# Mutating a nanobody against the glutamate mutase sigma subunit

Target, the glutamate mutase sigma subunit: MQNPTIVIGVIGADCHAVGNKVLDRVFTMHNFSVINLGVMVSQDEYIDAAIETGAQAIVVSSIYGHGEVDCIGMRENCVERGIGEILLYVGGNLVIGKHDFSEIETKFKGMGFNRVFAPDTDLELVCSLMKRDIERVMQSEEAPEGMQ

Starting nanobody, numbered sequentially along its chain: EVQLLESGGGEVQPGGSLRLSCAASGFTFSDYVMSWYRQAPGKQREWVSTILLRGAALYAESVKGRFTISRDNAKNTLYLQMSSLRAEDTAVYYCAKPRGGKSFNIGDEESYDYWGQGTLVTVKP

All structures and binding changes were predicted by computation, and none was measured.

## Round 1: tyrosine at 104, arginine at 106

With tyrosine in place of Phe104 and arginine in place of Ile106, both in CDR3, the binder was predicted to bind more weakly. Neither design could be placed reliably on the target, so contacts offered no explanation. The starting design remained the baseline.

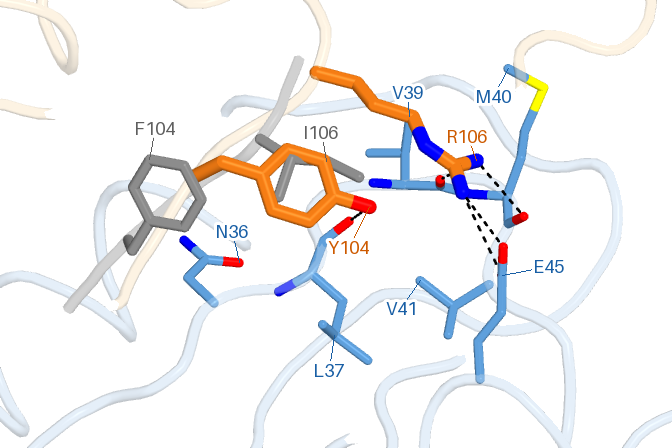
Tyr104 and Arg106 (orange) with the overlaid old side chains (gray) and target residues including Asn36 and Leu37 (blue). Only one of the repeated predictions is pictured each time, with dashes for its possible hydrogen bonds; the description keeps to bonds found in a majority of the models.

## Round 2: isoleucine at 104

Predicted binding improved with isoleucine in place of Phe104. A credible pose emerged, in which Ile104 formed backbone-to-backbone hydrogen bonds with target Val34 and Asn36 and rested against Ile35. Beta-branched residues favor an extended backbone, which may have helped CDR3 pair with this target strand. This became the baseline.

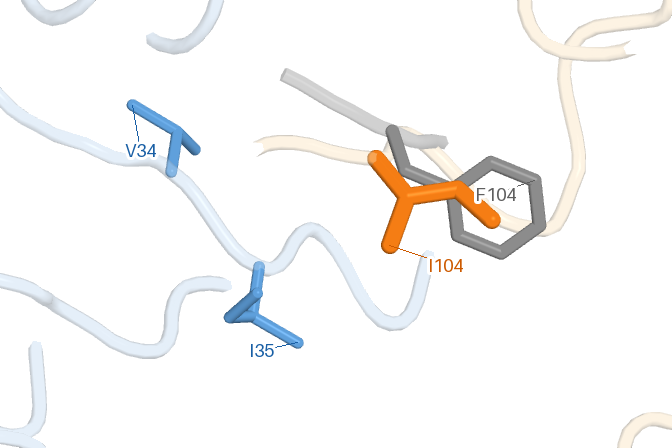
Isoleucine in place of Phe104, with target Val34 and Ile35.

## Round 3: glutamine at 107

With glutamine in place of Gly107 in CDR3, modelled binding of the target improved greatly. Glycine had made no lasting contact. Glutamine hydrogen-bonded to the backbone of target Leu37 and Val39 and lay against Leu37 and Gly38. Anchoring this loop with an amide apparently outweighed the loss of packing between binder Ile104 and target Ile35. The mutation was kept.

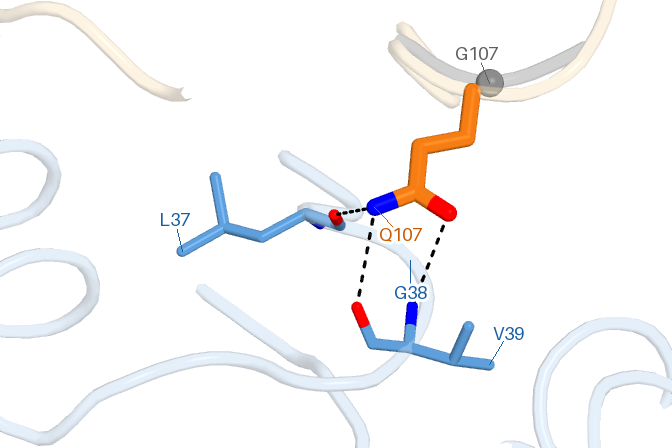
Glutamine in place of Gly107, with target Leu37, Gly38 and Val39.

## Round 4: phenylalanine at 58, serine at 105

The binder bearing phenylalanine in place of Leu58 and serine in place of Asn105 outperformed the baseline in prediction. In CDR2, leucine had touched target Leu37 and Glu45, and the larger ring also reached Asp48 and Ala49 on the target helix. Ser105 lay against target Asn36, as asparagine had.

Binder Leu52, Gly55 and Ala56 lost contacts with target Ala49, Glu52 and Asp48, respectively. The ring's wider coverage may have compensated, but neither mutation was tested alone. Both were carried forward.

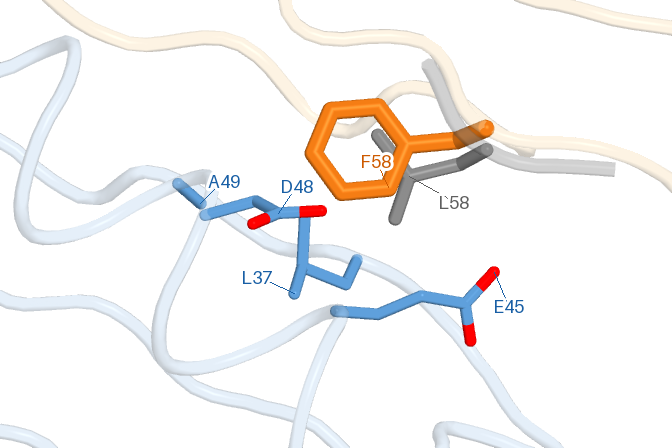
Phenylalanine in place of Leu58, with target Leu37, Glu45, Asp48 and Ala49.

## Round 5: tyrosine at 52

Against the baseline, tyrosine in place of Leu52 in CDR2 lost heavily on predicted binding. Tyrosine kept leucine's contact with target Glu52 and added Thr53, while binder Lys102 gained a hydrogen bond to target Thr5. These gains did not explain the loss, though the ring may have fitted poorly beside the helix. Leucine stayed.

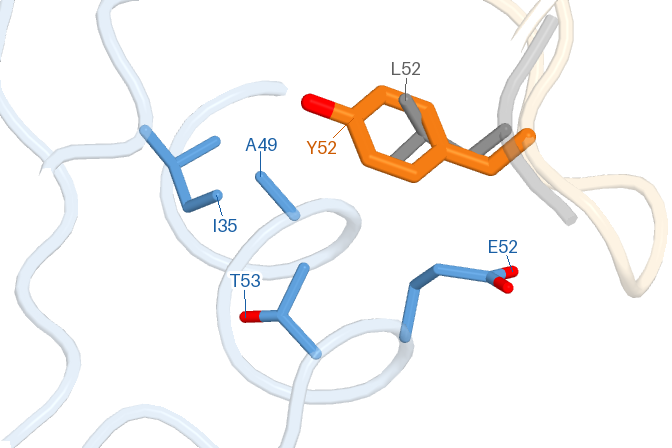
Tyrosine in place of Leu52, with target Ile35, Ala49, Glu52 and Thr53.

## Round 6: lysine at 54

With lysine in place of Arg54 in CDR2, the binder was expected to bind about as strongly as before. Lysine preserved the packing and backbone hydrogen bond with target Glu52. Arginine's additional bond to that residue's backbone disappeared, apparently at little cost. The baseline was unchanged.

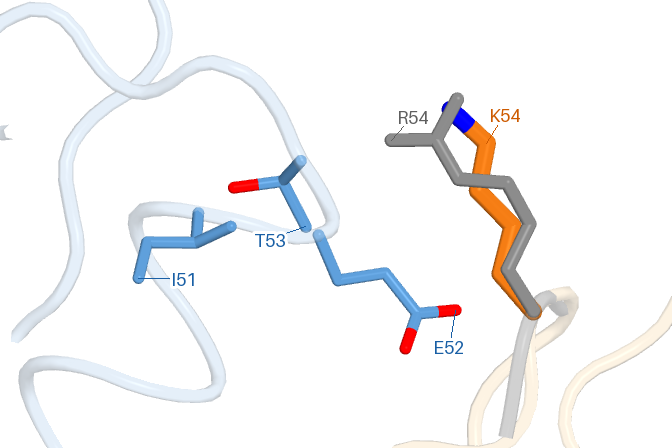
Lysine in place of Arg54, with target Ile51, Glu52 and Thr53.

## Round 7: leucine at 103 and 106

Computed binding worsened sharply with leucine in place of both Ser103 and Ile106. Serine had nestled against target Val34 and hydrogen-bonded to its backbone, whereas Leu103, lacking a hydroxyl, only grazed Val34 and Ile35. Leu106 retained isoleucine's backbone pairing with target Asn36 and contact with Leu37. The missing serine bond was a plausible cause, though not an isolated one. Both mutations were dropped.

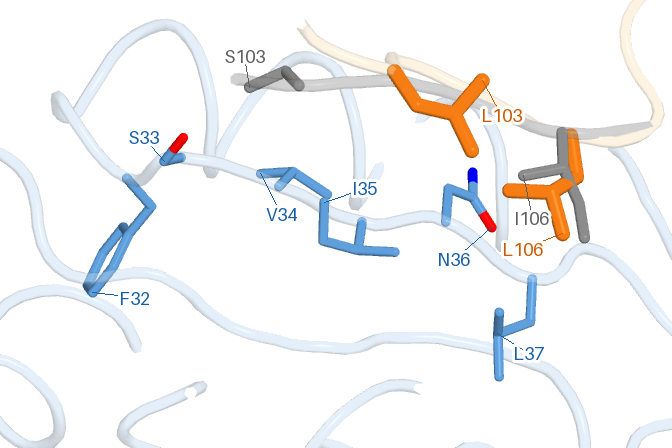
Leucine in place of Ser103 and Ile106, with target Phe32 through Leu37.

## Round 8: leucine at 105

With leucine in place of Ser105, predicted binding of the target deteriorated. Leucine still touched target Asn36 and also reached Lys21, which gained a salt bridge with binder Asp108. The added contacts left the decline unexplained, although a hydrophobic side chain may have suited these polar neighbors poorly. Serine stayed.

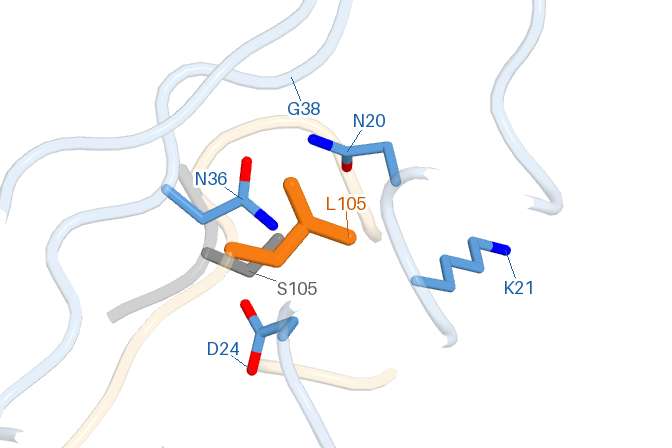
Leucine in place of Ser105, with target residues including Lys21, Asp24 and Asn36.

## Round 9: proline at 102, asparagine at 105

The binder bearing proline in place of Lys102 and asparagine in place of Ser105 was predicted to perform like the baseline. Lysine had only brushed target Gln2, Ser33 and Ile35, while proline settled against Ser33. Asparagine, like serine, touched target Asn36, suggesting that either small polar residue could serve there. Neither mutation was adopted.

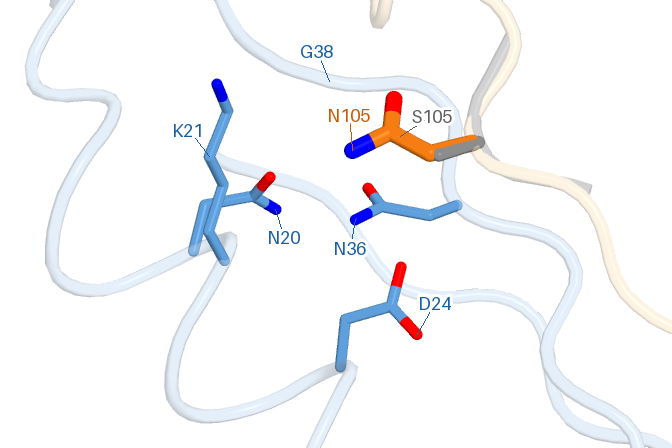
Asparagine in place of Ser105, with target residues including Lys21, Asp24 and Asn36.

## Round 10: valine at 58, phenylalanine at 106

Against the baseline, valine in place of Phe58 with phenylalanine in place of Ile106 lost by a wide margin on modelled binding. Valine touched only target Glu45, giving up Leu37, Asp48 and Ala49. Phe106 kept isoleucine's contacts and added target Ile35, and the CDR2 contacts lost in round 4 returned. Reduced coverage of the helix probably hurt, but extra bulk at 106 could have too. The pair was discarded.

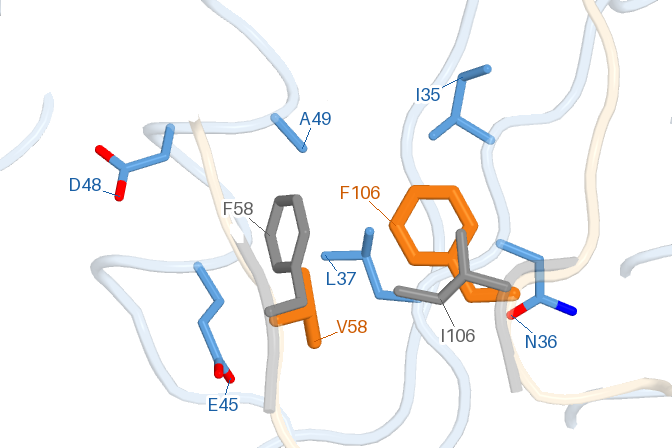
Valine in place of Phe58 and phenylalanine in place of Ile106, with target residues including Ile35, Leu37 and Glu45.

## Round 11: valine at 54

With valine in place of Arg54, the binder was predicted to bind more weakly. Valine kept the packing and backbone hydrogen bond with target Glu52 but lost arginine's additional bond. Lysine had lost that bond harmlessly, so valine's branched shape or lack of positive charge near the glutamate seemed a likelier cause. Arginine stayed.

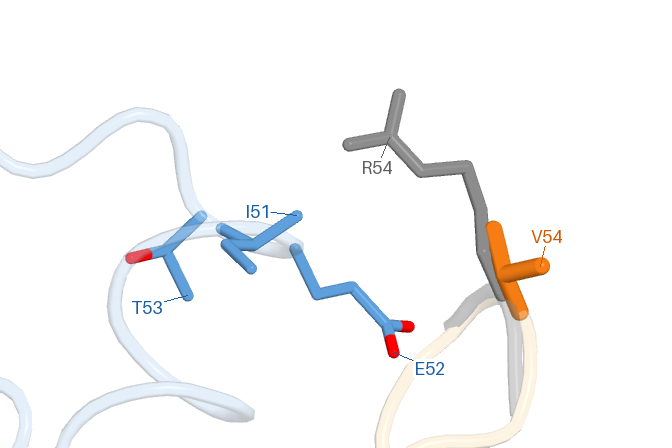
Valine in place of Arg54, with target Ile51, Glu52 and Thr53.

## Round 12: leucine at 54 and 103

Modelled binding worsened greatly with leucine in place of both Arg54 and Ser103. Leu54 remained against target Glu52 without arginine's charge or additional bond. Leu103 touched target Ser33 instead of bonding to Val34, and binder Ile104 also lost its backbone bond to Val34. The strand pairing appeared to fray, though either mutation could have contributed to the loss. Neither was kept.

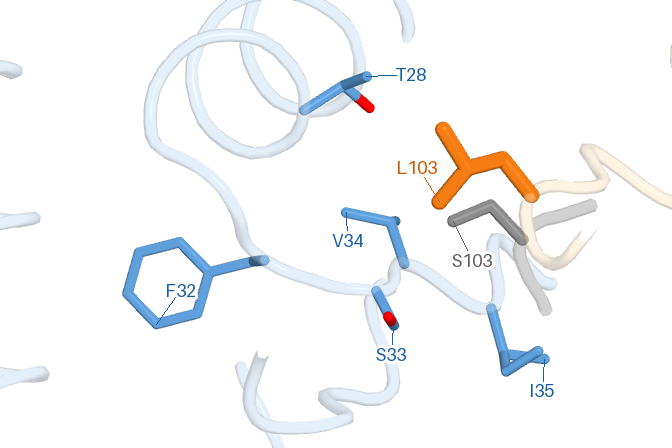
Leucine in place of Ser103, with target Thr28 and Phe32 through Ile35.

## Round 13: serine at 102

With serine in place of Lys102, computed binding of the target remained comparable. A hydrogen bond to target Ser33 replaced lysine's glancing contacts. Together with round 9, this suggested a tolerant position at the edge of the interface. The baseline stood.

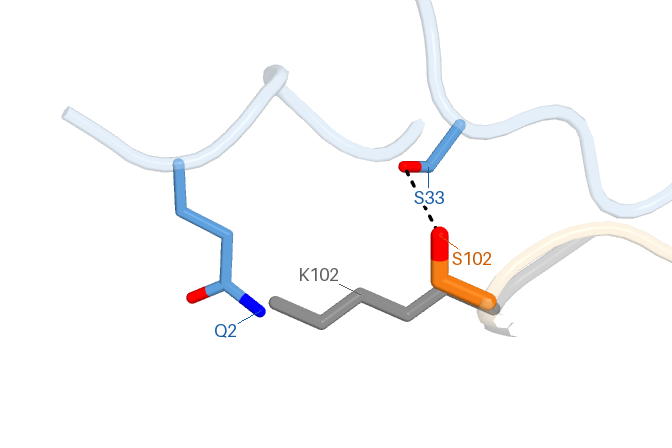
Serine in place of Lys102, with target Gln2 and Ser33.

## Round 14: isoleucine at 108

The binder bearing isoleucine in place of Asp108 in CDR3 underperformed the baseline in prediction. Both residues only skimmed target Lys21, so direct contacts did not account for the difference. Aspartate may have offered longer-range attraction to that lysine, and it was retained.

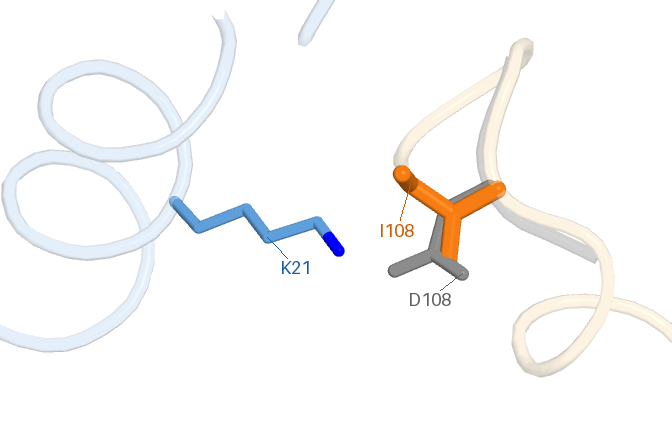
Isoleucine in place of Asp108, with target Lys21.

## Round 15: lysine at 52

Against the baseline, lysine in place of Leu52 lost badly on predicted binding. The binder took a different pose, in which position 52 left target Glu52 to form a salt bridge with target Asp100 and a hydrogen bond with target Ser102. The original site seemingly accommodated lysine poorly despite the nearby glutamate. Leucine stayed.

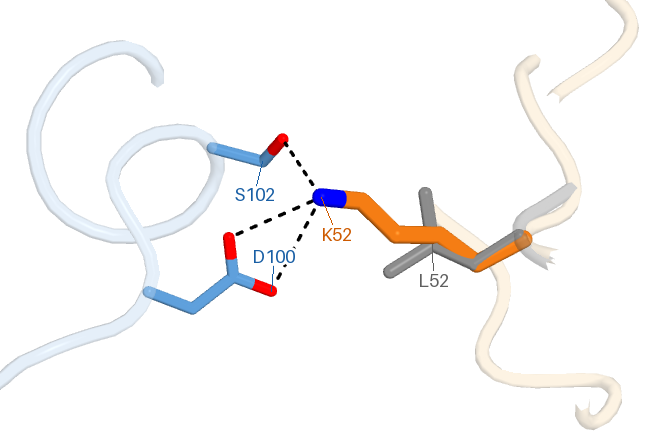
Lysine in place of Leu52, with target Asp100 and Ser102 and the old binder overlaid on the new pose.

## The best design

The round 4 design ranked best, with predicted binding far better than the start. It carried phenylalanine in place of Leu58, isoleucine in place of Phe104, serine in place of Asn105 and glutamine in place of Gly107.

Final sequence: EVQLLESGGGEVQPGGSLRLSCAASGFTFSDYVMSWYRQAPGKQREWVSTILLRGAAFYAESVKGRFTISRDNAKNTLYLQMSSLRAEDTAVYYCAKPRGGKSISIQDEESYDYWGQGTLVTVKP

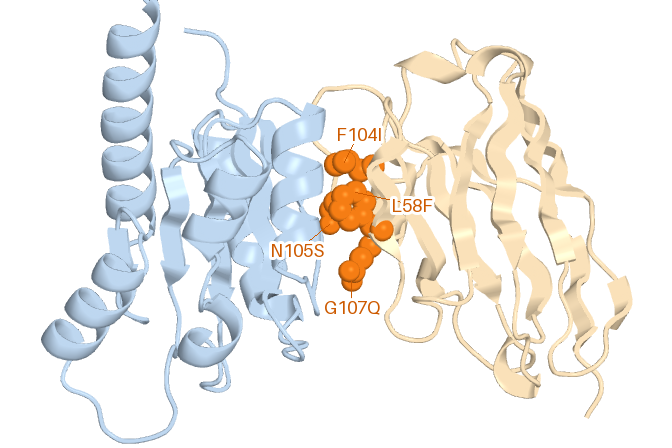
The final complex, with the target pale blue, the binder pale orange and the mutated side chains as orange spheres.

## What the target wanted from a binder

The predictions favored a CDR3 that paired backbones with the target strand at Val34 and Asn36. Isoleucine at binder position 104 and glutamine at 107, which reached the adjoining target loop, had the clearest support. Around them, the preferred pattern was serine at 103, a small polar residue at 105 and aspartate at 108, while 102 was permissive. Ile106 covered target Leu37 but was never varied alone.

Along the target's acidic helix, the predictions favored leucine at binder position 52, a long positive side chain at 54 and, on evidence from paired mutations, phenylalanine at 58. The binder's framework added two untested contacts: Glu61 against target Met40, and a salt bridge from Lys64 to target Glu45.

The predictions argued against tyrosine or lysine at 52, valine at 54, leucine at 105, isoleucine at 108 and probably leucine at 103, even where such a mutation added contacts.